Designing a minibinder for a Fusobacterium DUF4303 protein

The target is a DUF4303 domain-containing protein from Fusobacterium, and the sequence shown may be just one domain of it.

Target sequence: MEKEFNKNLYKEEIINLIKSSIEKLKREYPNYEVLTMSITSDFSSGISAIHFDSENFSKNYLQKEKEKYKYYLEKNDVEKAEIYKPTDEIRITNPADFELAFYIEISHNSFSLEDFEEEENYEGYTLLKEVLKENYDYIIKELKVNSNFELTYNDEEDWYNSIN

The site spans helices, strands and loops. Its helices present E65, K80, I83, Y84 and A96, while an acidic loop running from D155 to D158 leads into W159. The binder is a helical protein of 92 residues that meets this surface mainly with helices 3 and 4.

Starting design: DVFRRLMRLYDLLLEAASTDDEDEYKRLISMMIELTEELLATVKDRRIRYILEEILKILRLMRKSKDPEKNRRRENRLDLYIKRALRIADNQ

Computed backbone of the complex, before any changes:
């Protein structure tokens, strides 16, 4: 049977992933205050993951990058200094750099990898955004969230898009 | 060496960003795709692999696109992503 994109199943898979990640976080890190929760869907691999980051980890990470930038500037290592050049970001935005990166994952049954083609505005990313909007109140109710909390998702080229 | 190959990828991006010939641009994008695929075949670090997969997706969009403004924004995104992969590799 050829797998078509089953939108209702995709939404169920993401909702269950969200619930499982929150249950796991509460069990393993009961006092974790979430600065950023990111959901990433990779339609080319069929995997979605949830990532969590905290304020202290995020600030320390960015501070370490600034210190490396200064270090390489002082050594006249232009190549390495360019790698660490600061941006305007005030928090980690790449989910792979988060404190609890890839905290929980699923393989999707809702679509076929054989039919996936890279294209702008792929419908799966619209569904991901919709599910996150619909479940935002649940997420902030169930998590201990930072005052600057952001719920984020990826699209075809950006890994950091905030729901609010 | 992963760091050295990521630096090669970054150098190709800079060359593509400075090229005004469409055929040369697409050739450079294709070279970046091949290098990224080679990296994905050998790199095991999960954080670098995640970034490489995102880079590959953007590169494939850039190869298909005829919109230079969209591709300029994608170049800026690739600059950020390749640098993050370089930082991870530098600390290993």
């Amino acid at each position: 049977m050829e797998k078509e994109f089953n939108k209702n199943l995709y939404k169920e898979e993401i909702i269950n992933l969200i619930k499982s990640s929150i249950e796991k976080l509460k069990r393993e890190y009961p006092n974790y205050e979430v600065l950023t929760m990111s959901i990433t869907s990779d339609f080319s691999s069929g995997i979605s993951a949830i990532h969590f980051d905290s304020e202290n980890f995020s600030k320390n990470y960015l501070q370490k990058e600034k210190e490396k930038y200064k270090y390489y500037l002082e050594k006249n290592d232009v190549e390495k200094a360019e790698i660490y050049k600061p941006t305007d970001e005030i928090r980690i935005t790449n989910p792979a750099d988060f404190e609890l990166a890839f905290y929980i994952e699923i393989s999707h049954n809702s679509f076929s990898l054989e039919d996936f083609e890279e294209e702008e505005n792929y419908e799966g990313y619209t569904l991901l955004k919709e599910v996150l909007k619909e479940n935002y109140d649940y997420i902030i109710k169930e998590l201990k969230v930072n005052s600057n909390f952001e719920l984020t998702y990826n699209d075809e080229e950006d890994w950091y898009n905030s729901i609010n | 060496d992963v760091f050295r190959r990521l630096m090669r990828l970054y150098d190709l991006l800079l060359e593509a960003a400075s090229t005004d010939d469409e055929d040369e641009y697409k050739r450079l994008i294709s070279m970046m795709i091949e290098l990224t695929e080679e990296l994905l075949a050998t790199v095991k670090d999960r954080r670098i692999r995640y970034i490489l997969e995102e880079i590959l997706k953007i590169l494939r969009l850039m190869r298909k696109s005829k919109d230079p403004e969209k591709n300029r924004r994608r170049e800026n995104r690739l600059d950020l992503y390749i640098k993050r992969a370089l930082r991870i590799a530098d600390n290993q």

Every structure and binding effect described here is computed, and however plausible, none has been measured. Each variant is made from the working design, the best so far, and compared with it. All mutations are in the binder.

Variant 1. What follows from changing D to Q at position 90, in helix 4? Prediction: computed binding goes down sharply. D90 forms a salt bridge with target K80 and a hydrogen bond with target Y84. Glutamine is longer and uncharged, so it cannot keep the charge pairing. That may explain the loss, although the variant has no reliable pose to inspect.

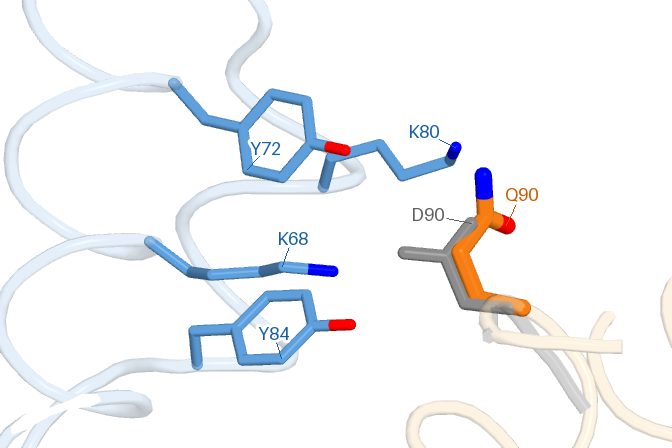
D to Q at position 90, laid onto the earlier pose near target K80 and Y84, with the old side chain gray, the new one orange and target residues blue. In every panel, a dashed line is a polar contact in that particular model; only those that persist from model to model count as bonds in the text.

Variant 2. How does the binder fare with I to L at position 51, in helix 3, and R to Y at position 74, in helix 4? Prediction: it comes out behind. Leucine rests against target W159 just as isoleucine does. Tyrosine, however, gives up the salt bridges from R74 to target E120 and E157 and finds no lasting partner. The missing charge is a plausible cause, but the two mutations are not separated.

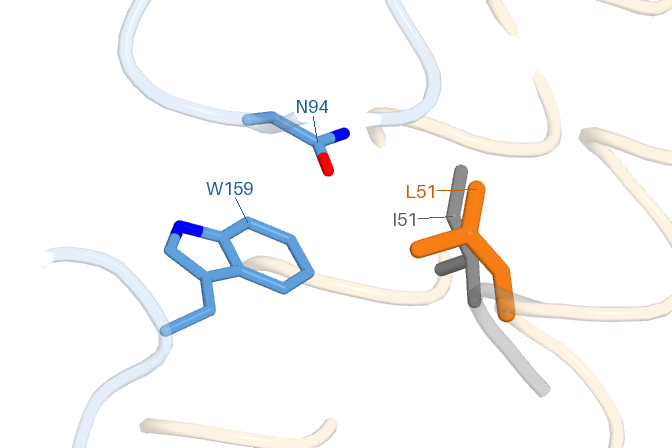
I to L at position 51, with target N94 and W159.

Variant 3. What about D to Y at position 90? Prediction: the variant binds much worse, and its placement on the target is uncertain. Like glutamine, tyrosine is larger than aspartate and has no negative charge to offer target K80. Together, the two results suggest that a short acidic side chain suits this spot.

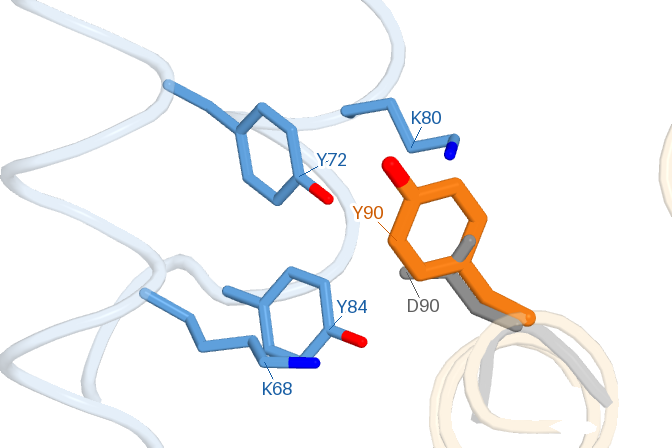
D to Y at position 90, laid onto the earlier pose near target K80 and Y84.

Variant 4. What is the effect of R to K at position 74 with Y to W at position 81, both in helix 4? Prediction: binding is greatly reduced. Lysine keeps the salt bridge to target E157 but not to E120. Tryptophan touches target N94 and W159, but lacks the hydrogen bonds Y81 makes to the backbone of E157 and W159. Binder Y50 and I51 also lose contact with W159, so the larger ring may disturb its neighbours, though either mutation could contribute.

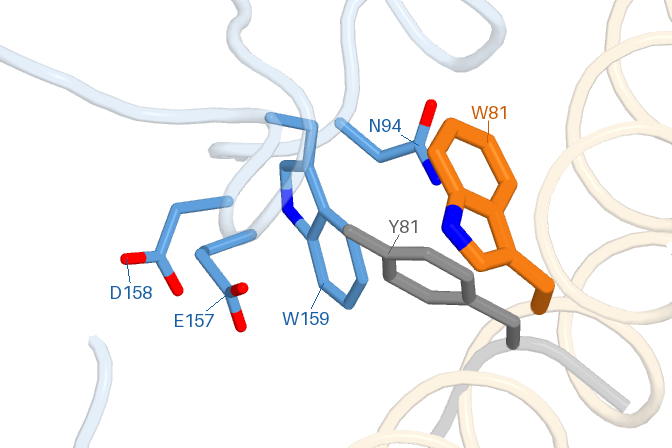
Y to W at position 81, with target N94, E157, D158 and W159.

Variant 5. What happens with M to V at position 7, in helix 1, and R to K at position 87, in helix 4? Prediction: the pair falls far behind, with no dependable pose. M7 lies against target E79. R87 pairs with target E65, lies along I83 and Y84, and hydrogen-bonds to the I83 backbone. Valine has less reach and lysine fewer hydrogen-bonding groups, and either could matter.

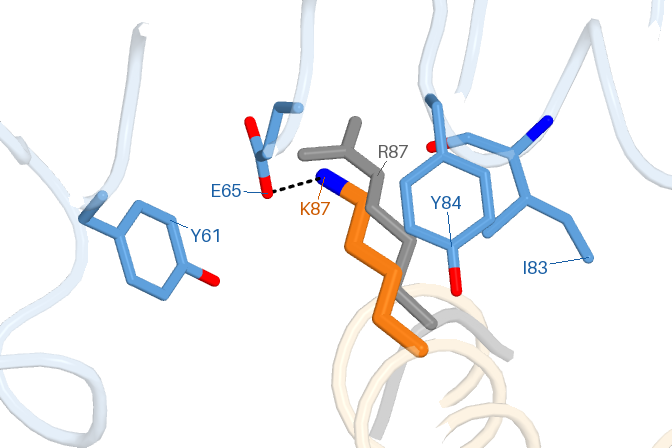
R to K at position 87, with target Y61, E65, I83 and Y84.

Variant 6. How does L to Q at position 80, in helix 4, turn out? Prediction: computed binding goes down. Neither side chain touches the target consistently, so direct contacts do not explain the result. Elsewhere, binder Y81 loses its hydrogen bond to the target W159 backbone, and binder K57 and L61 leave target E118 and E119. The polar replacement may shift how the helices sit.

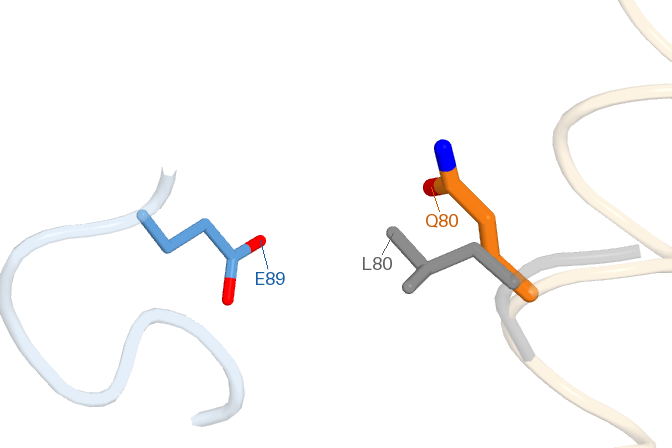
L to Q at position 80, with target E89.

Variant 7. What does L to W at position 86, in helix 4, do? Prediction: the binder is expected to bind far worse. L86 makes a hydrophobic contact with target I83. Tryptophan is also hydrophobic, but its broad, rigid ring may not fit there. With no trustworthy pose for the variant, crowding remains an inference.

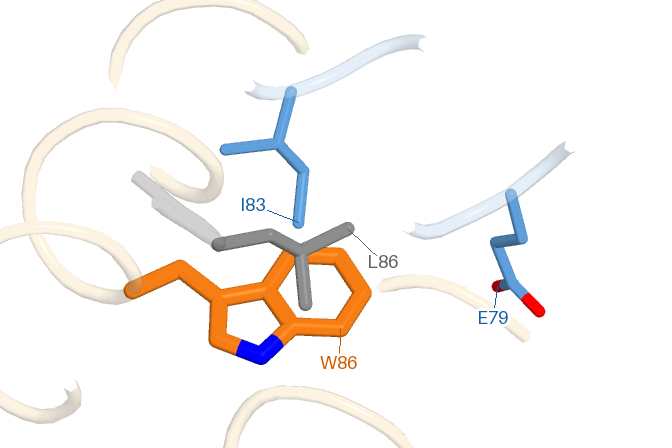
L to W at position 86, with target E79 and I83.

Variant 8. What comes of F to E at position 3, in helix 1, plus R to H at position 47, in helix 3? Prediction: binding drops steeply, and the complex cannot be modelled with confidence. F3 covers target K80 and I83, while R47 leans on target A96. Glutamate puts a charge beside the nonpolar I83, and histidine is shorter than arginine and mostly neutral. Their separate effects are unknown.

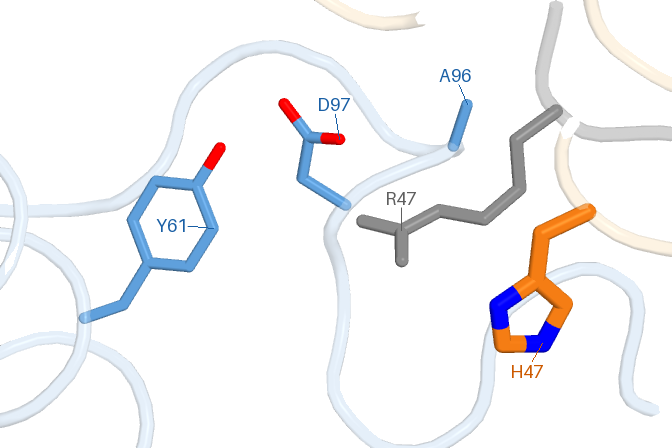
R to H at position 47, with target Y61, A96 and D97.

Variant 9. And R to F at position 47 alone? Prediction: this variant comes out far behind, with no settled position on the target. Arginine offers a flexible chain to target A96 and a positive tip near the acidic D97. A stiff, uncharged ring probably substitutes poorly for both.

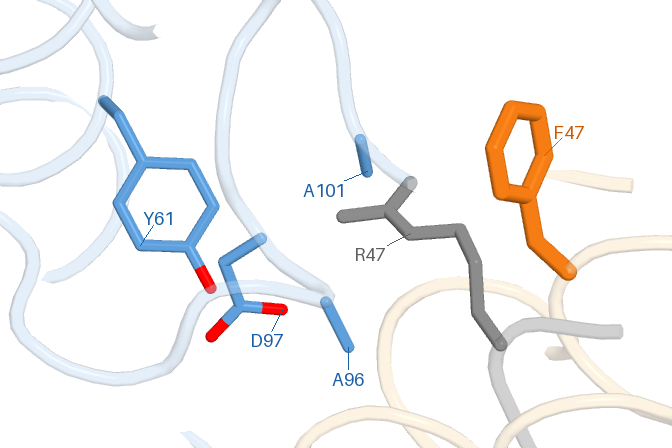
R to F at position 47, with target Y61, A96, D97 and A101.

Variant 10. How does R to V at position 47 compare? Prediction: binding is reduced. Valine still touches target A96, but binder K57 and K64 lose their contacts with target E118. The drop is smaller than with phenylalanine, perhaps because a small side chain is easier to accommodate. All the replacements at this position lack arginine's reach and dependable positive charge.

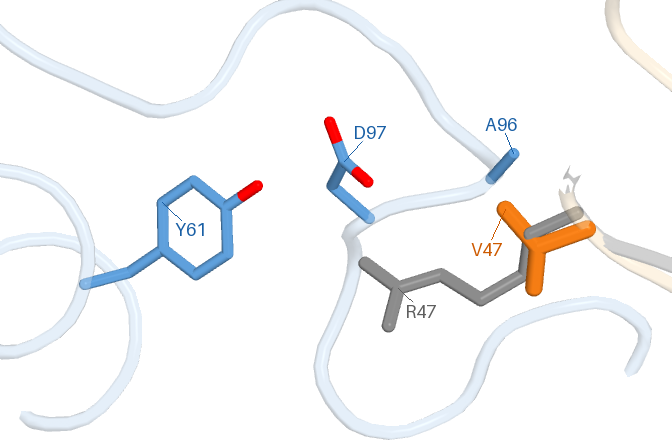
R to V at position 47, with target Y61, A96 and D97.

Variant 11. What results from R to G at position 46, in helix 3? Prediction: computed binding goes down a long way, and no clear pose emerges. R46 lies against target F102 and forms a salt bridge with target E105. Glycine has no side chain for either job and also tends to destabilize helices, so both the interface and the fold may suffer.

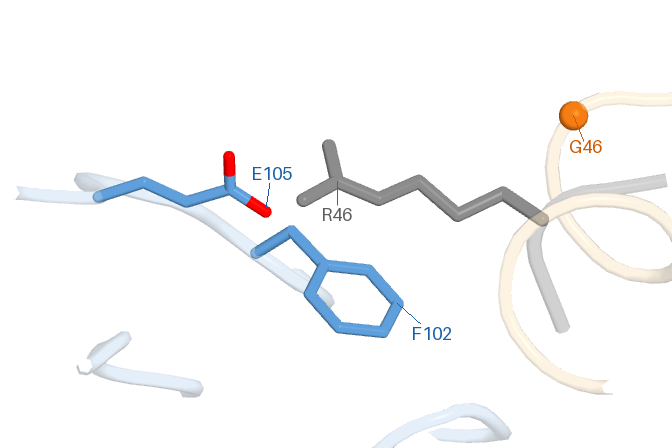
R to G at position 46, with target F102 and E105.

Variant 12. What if helix 4 carries R to M at position 77 and N to L at position 91? Prediction: the variant binds much worse, and its pose is unreliable. R77 makes a salt bridge with target D158, and N91 hydrogen-bonds to target K68. Both replacements set nonpolar groups opposite charged ones, a likely cost that cannot be divided between them.

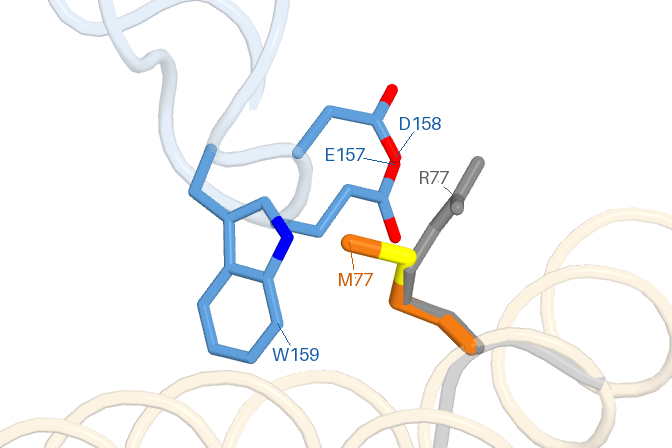
R to M at position 77, laid onto the earlier pose near target E157, D158 and W159.

Variant 13. What does N to W at position 91 do by itself? Prediction: binding is strongly reduced. Tryptophan trades the hydrogen bond to target K68 for contact with target K64, K68 and Y84, including a hydrogen bond to Y84. Farther off, binder Y50 loses touch with target A96 and W159. The bulky ring may gain its local contacts by displacing the rest of the binder.

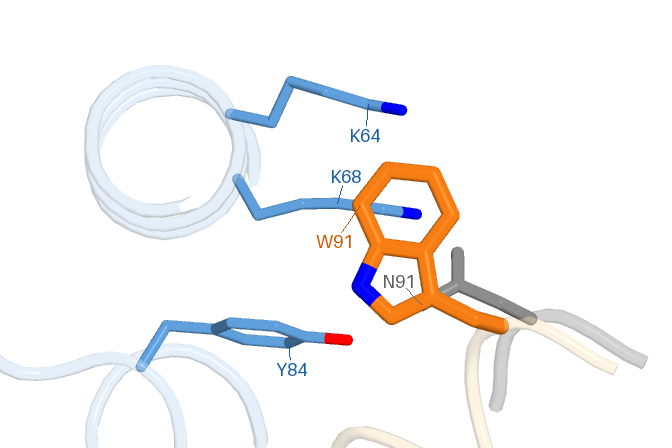
N to W at position 91, with target K64, K68 and Y84.

Variant 14. How do K to R at position 64, in helix 3, and R to V at position 77 perform together? Prediction: computed binding goes down. Binder K64 hydrogen-bonds to the target E118 backbone, whereas arginine only grazes E117 to E119. Valine touches target E157 but cannot keep the salt bridge to D158. Binder Y50 and E54 also come away from target W159. Lost polar contacts may be responsible, though neither mutation is tested alone.

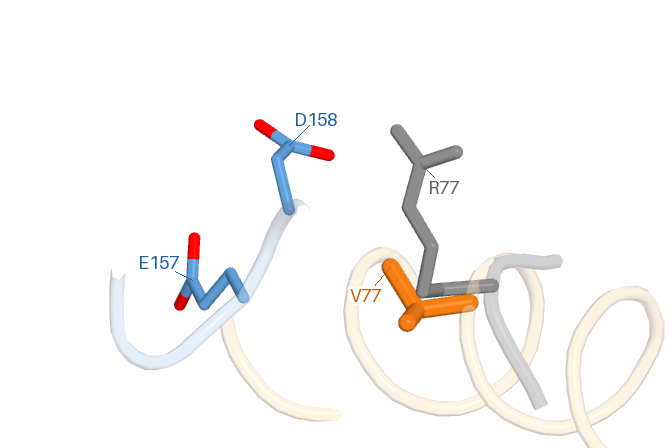
R to V at position 77, with target E157 and D158.

Variant 15. What is the outcome of Y to F at position 50, in helix 3? Prediction: binding is improved. Phenylalanine keeps tyrosine's contacts with target T40, A96, F102 and W159 and adds P95, while binder R77 gains a salt bridge to target E157. The tyrosine hydroxyl has no evident hydrogen-bond partner in this largely nonpolar pocket, so removing it probably lets the ring settle in. This variant becomes the working design.

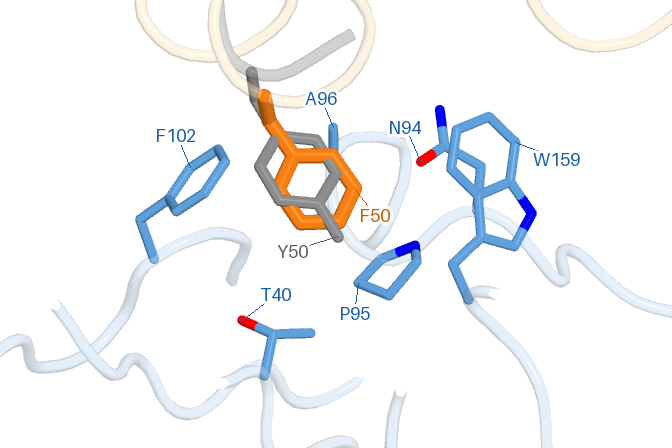
Y to F at position 50, with target T40, N94, P95, A96, F102 and W159.

Variant 16. With F50 in place, what follows from R to K at position 84 and R to Q at position 87, both in helix 4? Prediction: the variant comes out ahead. Lysine keeps the salt bridge to target E65 and the contact with W159, but lets go of E89. Glutamine replaces arginine's salt bridge to E65 with hydrogen bonds to target Y61 and E65, while holding on to I83 and Y84. In helix 3, binder E54 and K57 gain hydrogen bonds to target N154 and the D155 backbone, although binder K57 and K70 lose salt bridges. Smaller side chains may let the binder seat better, but the credit belongs to the pair. Both mutations join the working design.

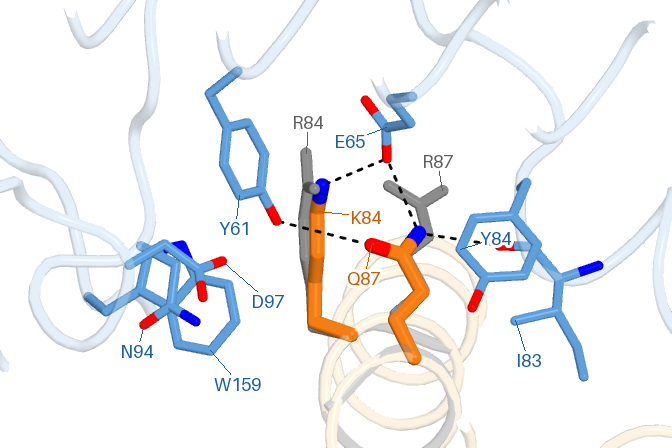
R to Q at position 87 and R to K at position 84, with target Y61, E65, I83, Y84 and W159.

Variant 17. What about K to R at both position 57, in helix 3, and position 83, in helix 4? Prediction: the binder is expected to bind far worse. Arginine at 57 forms salt bridges with target D42 and E118 but abandons lysine's hydrogen bonds to Y125 and the D155 backbone. Arginine at 83 swaps a salt bridge with target E82 for a hydrogen bond to the K85 backbone. Binder E53 and E54 also lose hydrogen bonds to target S44 and N154. Charge is unchanged, so side-chain shape at one or both positions probably matters.

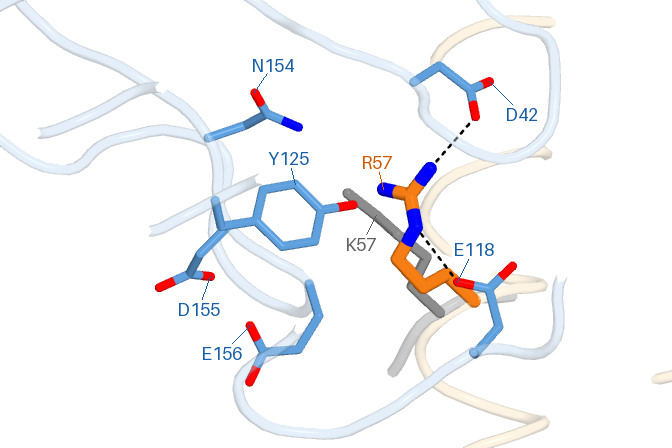
K to R at position 57, with target D42, E118, Y125, N154, D155 and E156.

Variant 18. What happens with F to M at position 50 and R to E at position 60, both in helix 3? Prediction: computed binding goes down heavily, leaving no credible pose. Methionine removes the flat ring from the pocket beside target F102 and W159. Glutamate replaces the salt bridge from R60 to target E118 with a likely repulsion. Either could account for the loss.

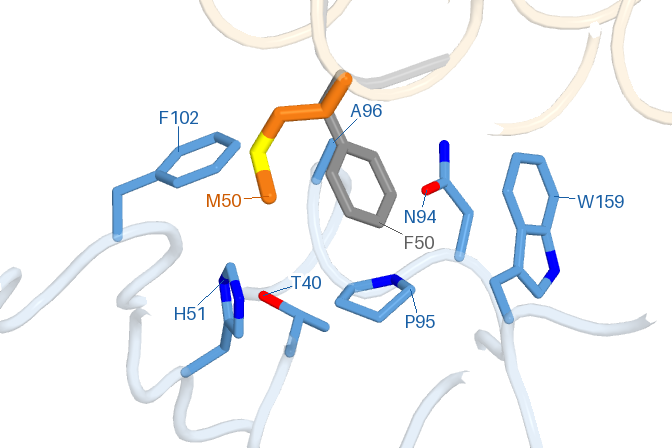
F to M at position 50, laid onto the earlier pose near target T40, P95, A96, F102 and W159.

The best design overall is variant 16, which carries Y to F at position 50, R to K at position 84 and R to Q at position 87. It is predicted to bind far better than the starting design, and its interface is modelled with confidence.

Final design: DVFRRLMRLYDLLLEAASTDDEDEYKRLISMMIELTEELLATVKDRRIRFILEEILKILRLMRKSKDPEKNRRRENRLDLYIKKALQIADNQ

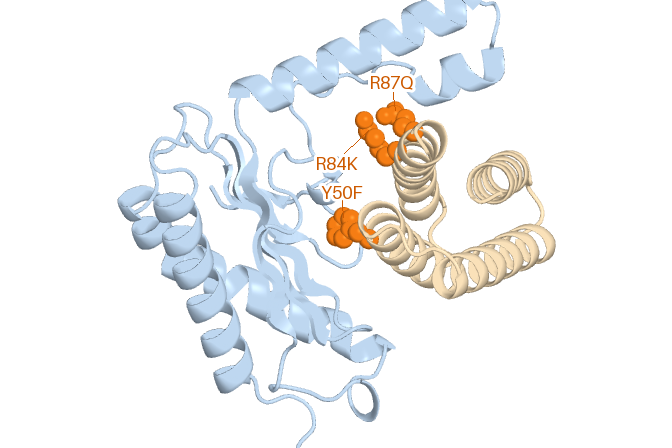
The whole final complex, with the target pale blue, the binder pale orange and the side chains that differ from the start as orange spheres.

What does this target want from a binder? The predictions favor a hydrophobic centre, with binder F50 in the pocket formed by target T40, P95, A96, F102 and W159, and binder I51, L80 and Y81 gathered around W159. Binder F3 and L86 cover a second nonpolar spot at target I83.

Around these, the predictions favor positive side chains facing the target's acids. Binder R46 meets E105, R47 meets D97, R60 and K64 meet E118, R74 and R77 meet the E157 and D158 loop, and K83 meets E82. Binder K84 and Q87 share target E65, and binder K57 hydrogen-bonds to target Y125 and the D155 backbone. Opposite target K80 and K68, the preference is for small polar side chains, binder D90 and N91.

Single mutations argue against large rings at binder positions 47, 86, 90 and 91, against glutamine at 80, and against removing the charged side chains at 46, 47 and 90. Paired mutations give weaker evidence, but they suggest keeping the charges that face the acidic loops and not assuming that lysine and arginine are interchangeable.